Researcher: The target is the tRNA(fMet)-specific endonuclease VapC from Halobacteria: MKLLETSFLVDYLNEQPYTIEYLEANAQAEYAISTITLYEVYAGAIRSTASGETIETITDAIAWADVVAFDESAAREAADIRAALLDRGSSIPAPDILNTGVARSLGCELIATDEHFAEIPQLNTHNPRDSHS

The starting minibinder is: MEERFRKAVEDYLKELPEELKERLASKGFPVERLTEIGVDFMMSLYRKEKDKMSEEEALREAAERAALFLQRVMRKALR

In silico complex, binder last:
Amino acid sequence: MKLLETSFLVDYLNEQPYTIEYLEANAQAEYAISTITLYEVYAGAIRSTASGETIETITDAIAWADVVAFDESAAREAADIRAALLDRGSSIPAPDILNTGVARSLGCELIATDEHFAEIPQLNTHNPRDSHS
Amino acid sequence: MEERFRKAVEDYLKELPEELKERLASKGFPVERLTEIGVDFMMSLYRKEKDKMSEEEALREAAERAALFLQRVMRKALR
């Protein structure tokens, strides 16, 4: 299963071509979106009138993906990740840490465009914006 | 152009067994909702292809690809 992180989902909702190309190339994969990511994109849609996005349009646009909660197992993984990052002196935003906790707890590959996710221990990450021609 | 997208999606969905449509509706995906989802996918996919091929080819490609996304929606709903 592949967990779609907020940066990828925002680009998908903005119809960035690489997102459609990725989804088509991986047609047989199972996709998940965390409630952390949904919070972020819903919050953005509520504040923006320029995009035409609403909670309803977002819900329909992602109907093909599973919604996964930030649960107790994800909380334990996120706490471990945070501790490891602090030991290294790494600075990663709290929502991103929470999302990596979801990905680790479920054994998902994290699909994200921000390179700082590569710093997360024991997590497979993939940036689909890189060179899939 | 949207009317052509709607027809293509409606033609695809009417081929589904009535029992399957009833199951999908009971899961929150009545044909009307699936149609709107499919039209949105077709529109996005058509915009990607329209400058690369003829209009008729772009419509055909968009319809085929939109069907893949609709199949994902339906598969998820019926789990």
């Amino acid at each position: 299963m592949k967990l779609l992180e907020t940066s990828f989902l925002v680009d998908y909702l903005n119809e960035q071509p690489y997102t459609i190309e990725y989804l088509e190339a991986n047609a047989q994969a199972e996709y998940a979106i965390s409630t952390i990511t949904l919070y972020e994109v819903y919050a953005g849609a509520i504040r923006s009138t320029a995009s035409g996005e609403t909670i309803e349009t977002i819900t329909d646009a992602i109907a093909w993906a599973d919604v996964v909660a930030f649960d107790e197992s994800a909380a334990r993984e996120a706490a471990d990740i945070r501790a490891a990052l602090l030991d290294r002196g790494s600075s990663i935003p709290a929502p991103d840490i929470l999302n990596t906790g979801v990905a680790r707890s479920l054994g998902c590959e994290l699909i994200a465009t921000d390179e700082h996710f590569a710093e997360i221990p024991q997590l497979n990450t993939h940036n689909p914006r890189d060179s899939h021609s | 152009m949207e009317e052509r997208f709607r027809k293509a999606v409606e033609d695809y969905l009417k081929e589904l067994p009535e029992e399957l449509k009833e199951r999908l509706a009971s899961k929150g995906f009545p044909v009307e909702r699936l149609t709107e989802i499919g039209v949105d996918f077709m529109m996005s996919l058509y915009r990607k292809e329209k400058d690369k091929m003829s209009e008729e080819e772009a419509l055909r490609e968009a319809a085929e690809r939109a069907a893949l996304f609709l199949q994902r929606v339906m598969r998820k709903a019926l789990r």

Modeller: Every structure and binding effect here is computed, not measured.

Researcher: The first step combines p.Lys48Val, p.Arg65Gln and p.Lys76Glu. Binder Lys48 and Arg65 form salt bridges with target Glu24, while Lys76 hydrogen-bonds to target Ala63's backbone. Does this sacrifice binding strength?

Modeller: Yes, predicted strength is sacrificed, and no reliable binding arrangement emerges. Losing positive charges near acidic target residues may be responsible, but no single substitution can be blamed.

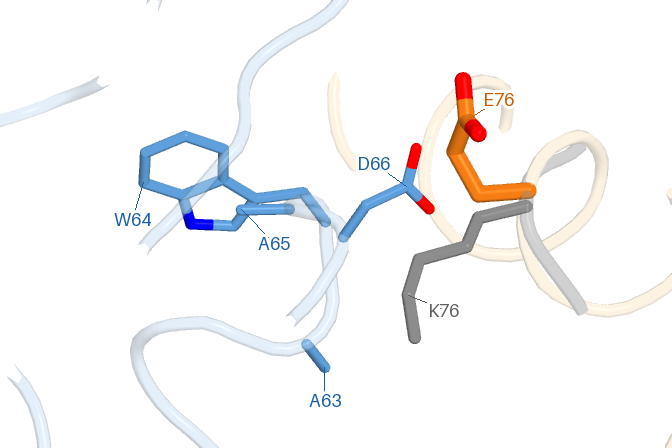
Binder p.Lys76Glu is overlaid on the earlier pose, with the old side chain gray, the new orange, and target Ala63, Trp64, Ala65 and Asp66 blue. In every panel, a dashed line is a polar contact in that particular model; a bond that most other predictions lack is treated as absent in the text.

Researcher: Binder Ile37, in helix 3, rests against target Asp60. Does the p.Ile37Tyr variant hold on more tightly?

Modeller: Seemingly not; its predicted grip loosens. Its placement becomes uncertain, perhaps because the ring is too bulky.

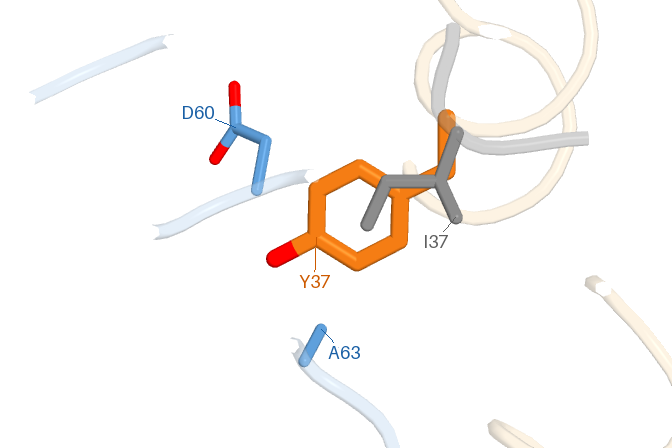
Binder p.Ile37Tyr appears with target Asp60 and Ala63.

Researcher: The binder's terminal Arg79 pairs with target Asp66. True or false: p.Arg79Glu would boost affinity.

Modeller: False; predicted affinity goes down. No dependable pose remains, plausibly because attraction becomes repulsion.

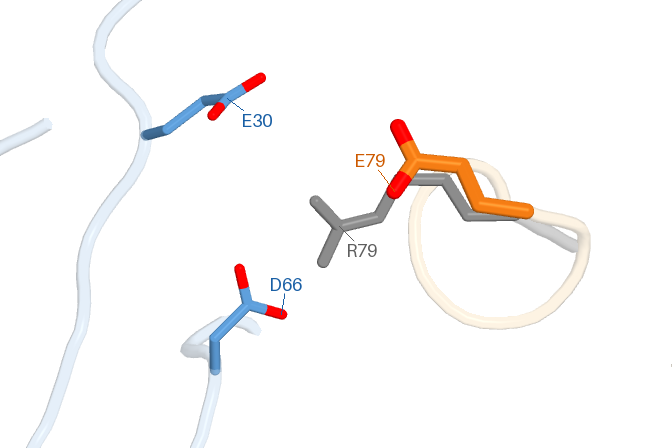
Binder p.Arg79Glu is overlaid on the earlier pose beside target Glu30 and Asp66.

Researcher: Binder loop residue Phe29 leans on target Ala63. Which direction does affinity move with p.Phe29Tyr?

Modeller: Nowhere much in the prediction, so the starting design remains the incumbent. Tyrosine only grazes Ala63, which contacts gained elsewhere may offset.

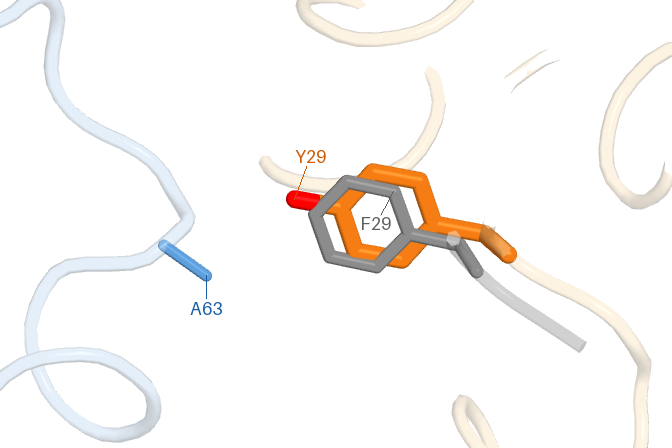
Binder p.Phe29Tyr appears with target Ala63.

Researcher: Binder Arg72, in helix 4, hydrogen-bonds to target Leu23's backbone and contacts Ala27 and Trp64. Does p.Arg72Met sacrifice strength?

Modeller: No, predicted strength improves greatly, making this the incumbent. Methionine nestles against target Ala27, Tyr31 and Trp64, a largely nonpolar patch that probably prefers an uncharged chain.

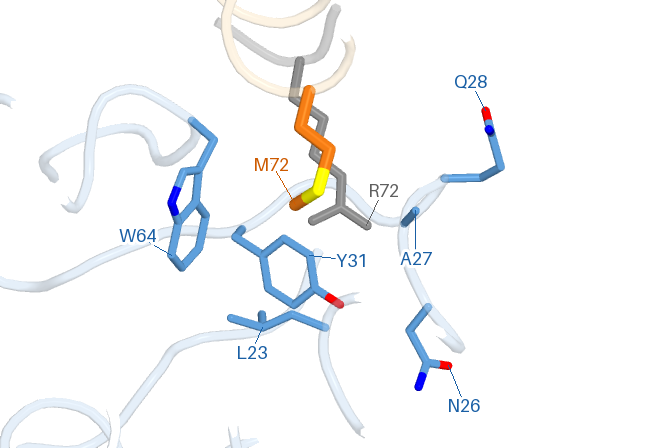
Binder p.Arg72Met appears with target Leu23, Ala27, Tyr31 and Trp64.

Researcher: Does p.Ile37Asn, replacing the isoleucine against target Asp60, tighten the hold?

Modeller: Seemingly not; the modelled grip loosens sharply. Asparagine scarcely reaches Asp60, and binder Phe69 trades target Ile20 and Leu23 for Trp64. Isoleucine's compact, nonpolar shape apparently fits better.

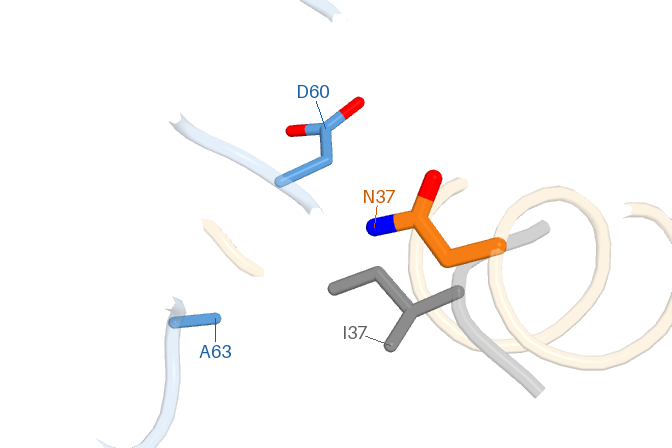
Binder p.Ile37Asn appears with target Asp60 and Ala63.

Researcher: True or false: p.Phe29Ser, removing the ring beside target Ala63, would boost affinity.

Modeller: False; computed affinity goes down. Serine makes no lasting contact and the binder sits differently. Since tyrosine is tolerated, a ring may help seat this loop.

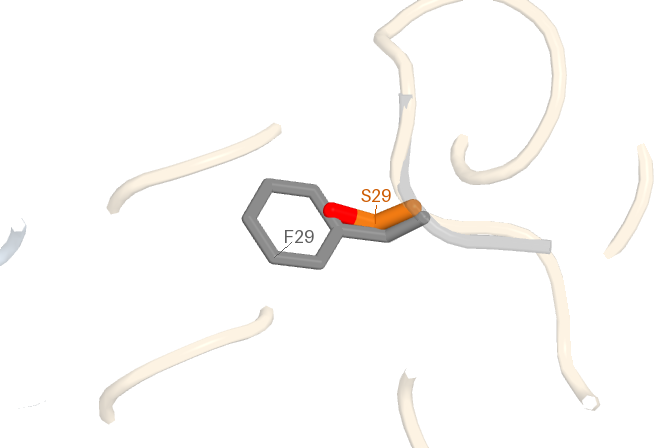
Binder p.Phe29Ser is shown with the old binder overlaid on the new pose.

Researcher: Binder Met72 meets target Ala27, Tyr31 and Trp64. Which way does affinity move with p.Met72Lys?

Modeller: Steeply downward, by prediction. Lysine hydrogen-bonds to the target backbone at Ala27 and Ala29 but loses Tyr31. As with arginine, charge seems a poor replacement for nonpolar packing.

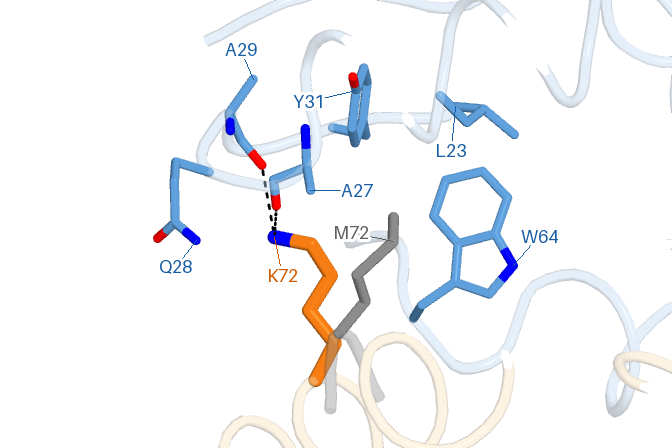
Binder p.Met72Lys appears with target Ala27, Ala29, Tyr31 and Trp64.

Researcher: Binder Lys76 bonds to target Ala63's backbone and lies along Trp64, Ala65 and Asp66. Does p.Lys76Tyr sacrifice strength?

Modeller: Yes, predicted strength is sacrificed. The binder adopts another pose, with tyrosine against target Pro17 and Ile20 and hydrogen-bonded to Glu21. Lysine probably anchors the original arrangement.

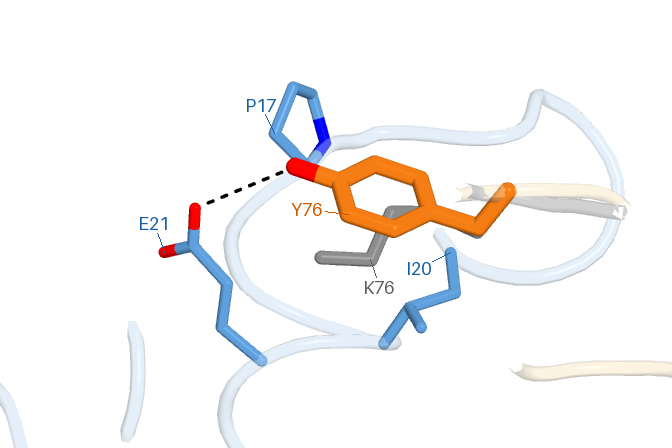
Binder p.Lys76Tyr appears with target Pro17, Ile20 and Glu21, the old binder overlaid on the new pose.

Researcher: Binder Asp40, in helix 3, has no consistent target partner. Does the p.Asp40Gln variant hold on more tightly?

Modeller: Seemingly yes; predicted binding improves, and it becomes the incumbent. Glutamine only brushes target Thr57 and Asp60, so the gain may come from removing a negative charge near Asp60.

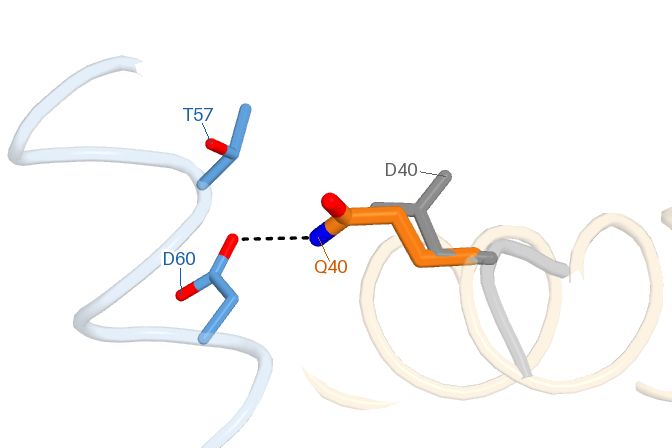
Binder p.Asp40Gln appears with target Thr57 and Asp60.

Researcher: True or false: p.Lys76Phe, replacing the lysine along target Ala63 to Asp66, would boost affinity.

Modeller: False; expected affinity falls greatly. Phenylalanine meets target Pro17 and Ile20 in a different pose, perhaps because it cannot supply lysine's hydrogen bond.

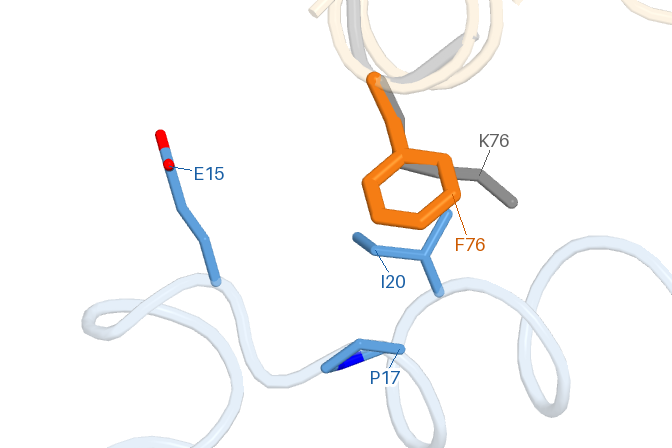
Binder p.Lys76Phe appears with target Glu15, Pro17 and Ile20, the old binder overlaid on the new pose.

Researcher: Binder Ile37 touches target Asp60, Arg65 pairs with target Glu24, and Arg75 bonds to target Ala27's backbone and touches Gln28. Where does affinity move with p.Ile37Lys, p.Arg65Lys and p.Arg75Leu together?

Modeller: Far downward, as modelled. The pose shifts: Lys37 skims target Ala63, Lys65 pairs with target Glu15, and Leu75 keeps only target Gln28. Binder Arg33 also loses its salt bridge. The substitutions' individual effects cannot be separated.

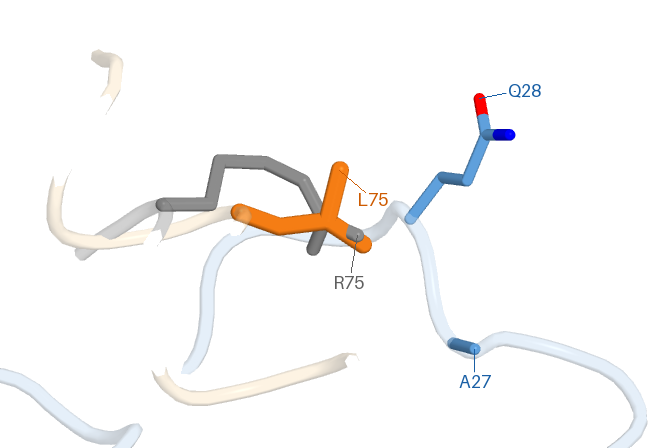
Binder p.Arg75Leu appears with target Ala27 and Gln28.

Researcher: In the incumbent carrying Gln40, Lys76 still lies along target Ala63 to Asp66. Does p.Lys76Tyr sacrifice strength here?

Modeller: Yes, much predicted strength is lost. Tyrosine again meets target Pro17 and Ile20 in another pose, supporting lysine's likely anchoring role.

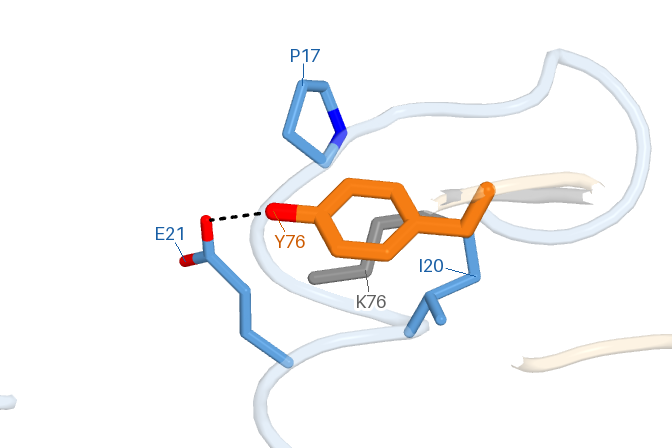
Binder p.Lys76Tyr appears with target Pro17, Ile20 and Glu21, the old binder overlaid on the new pose.

Researcher: Binder Arg33, Arg47 and Arg79 form salt bridges with target Asp60, Glu15 and Asp66, respectively. Does combining p.Arg33His, p.Arg47Tyr and p.Arg79Thr tighten the hold?

Modeller: Seemingly not; the predicted grip loosens severely, leaving no trustworthy placement. The collective loss of charge pairing is a plausible cause.

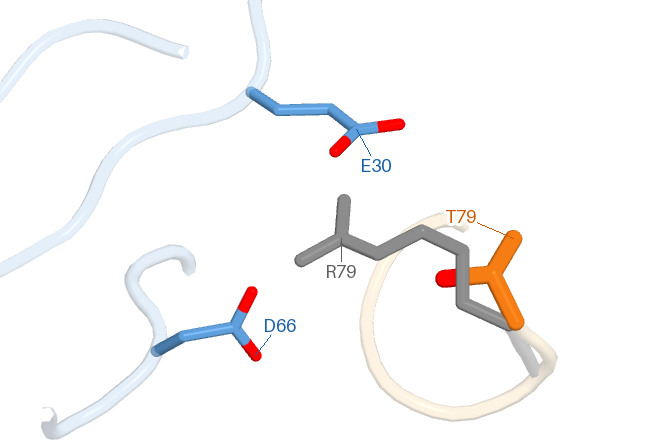
Binder p.Arg79Thr is overlaid on the earlier pose beside target Glu30 and Asp66.

Researcher: Binder Gln40 brushes target Thr57 and Asp60, Phe41 contacts target Ala61 and Trp64, and Lys48 now bonds to target Glu15's backbone. True or false: p.Gln40Met, p.Phe41Met and p.Lys48Met together would boost affinity.

Modeller: True, predicted affinity goes up, giving a new incumbent. Met40 rests on target Asp60 and Ala61, Met41 grazes target Tyr12, and Met48 spans target Glu15, Pro17 and Ile20. Binder Lys76 adds a hydrogen bond to target Ala65's backbone. Better packing may explain the gain, but the credit belongs to the combination.

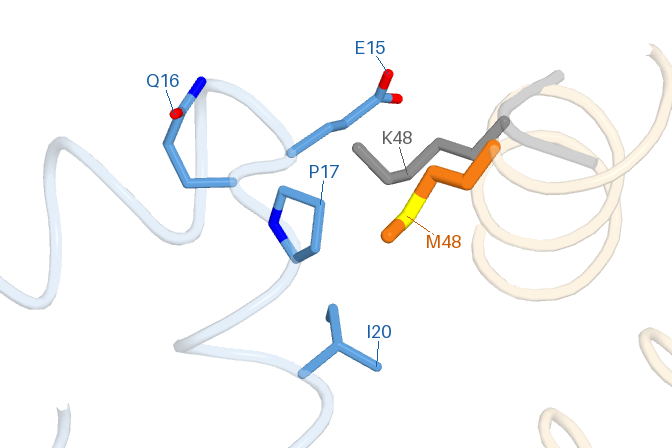
Binder p.Lys48Met appears with target Glu15, Gln16, Pro17 and Ile20.

Researcher: Binder Leu45, in helix 3, just reaches target Ile20. Which direction does affinity move with p.Leu45Phe?

Modeller: Predicted affinity stays roughly put, and the incumbent stands. Phenylalanine meets Ile20 more fully, but binder Phe69 loses target Glu24, possibly cancelling the benefit.

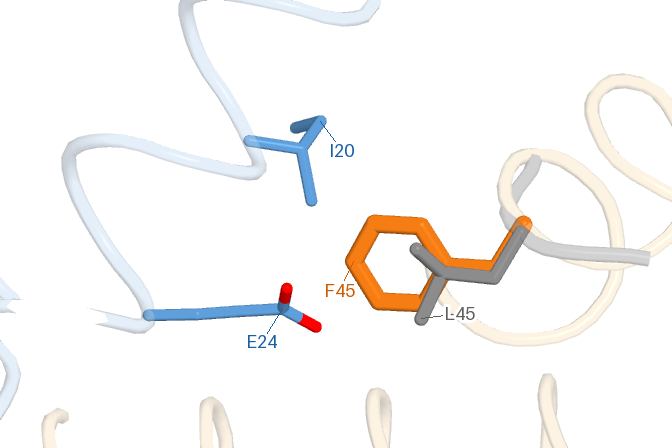
Binder p.Leu45Phe appears with target Ile20 and Glu24.

Researcher: Binder Met48 spans target Glu15, Pro17 and Ile20. Does p.Met48Trp sacrifice strength?

Modeller: Yes, computed strength is sacrificed. Tryptophan retains only Pro17, suggesting that a rigid ring follows this surface less well than a flexible chain.

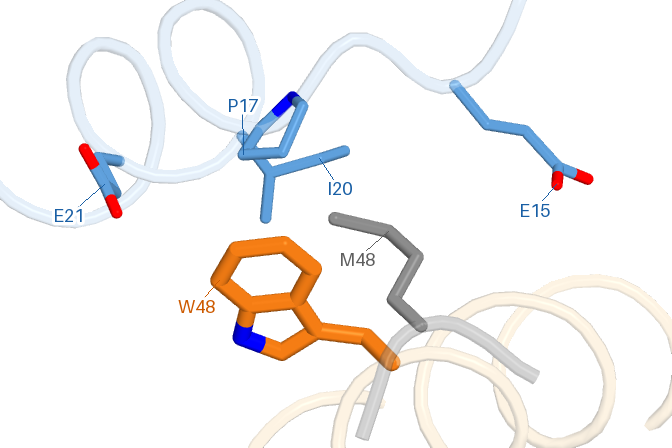
Binder p.Met48Trp appears with target Glu15, Pro17, Ile20 and Glu21.

Researcher: Which design ranks best overall?

Modeller: The one carrying p.Asp40Met, p.Phe41Met, p.Lys48Met and p.Arg72Met, predicted to bind far better than the start: MEERFRKAVEDYLKELPEELKERLASKGFPVERLTEIGVMMMMSLYRMEKDKMSEEEALREAAERAALFLQMVMRKALR

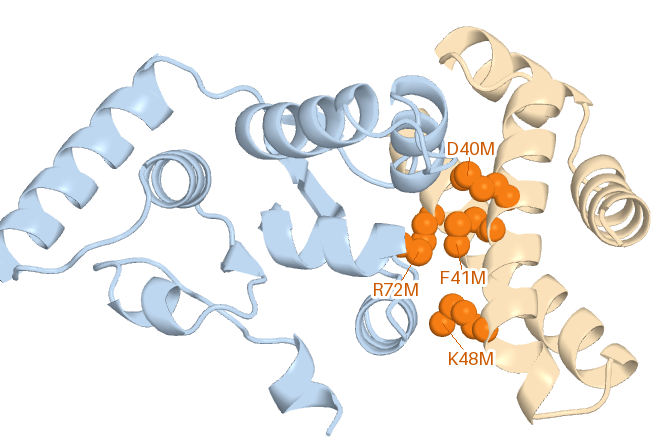
The final complex shows the target pale blue and the binder pale orange, with side chains differing from the start as orange spheres.

Researcher: What does this target want from a binder?

Modeller: The predictions favor flexible nonpolar side chains on helices 3 and 4, alongside positive charges. The clearest case is binder Met72 against target Ala27, Tyr31 and Trp64. Methionines at binder positions 40, 41 and 48 are favored as a group, while Phe69 and Val73 also cover target Trp64.

They favor keeping binder Lys76 for the target's Ala63 and Ala65 backbone, isoleucine at 37 and an aromatic ring at 29. Binder arginines 33, 47, 65 and 79 pair with target Asp60, Glu15, Glu24 and Asp66, though only Arg79 is tested alone.

In the binder, they disfavor positive charge at 72, acids at 40 or 79, aromatic rings at 76, tyrosine or asparagine at 37, serine at 29 and tryptophan at 48.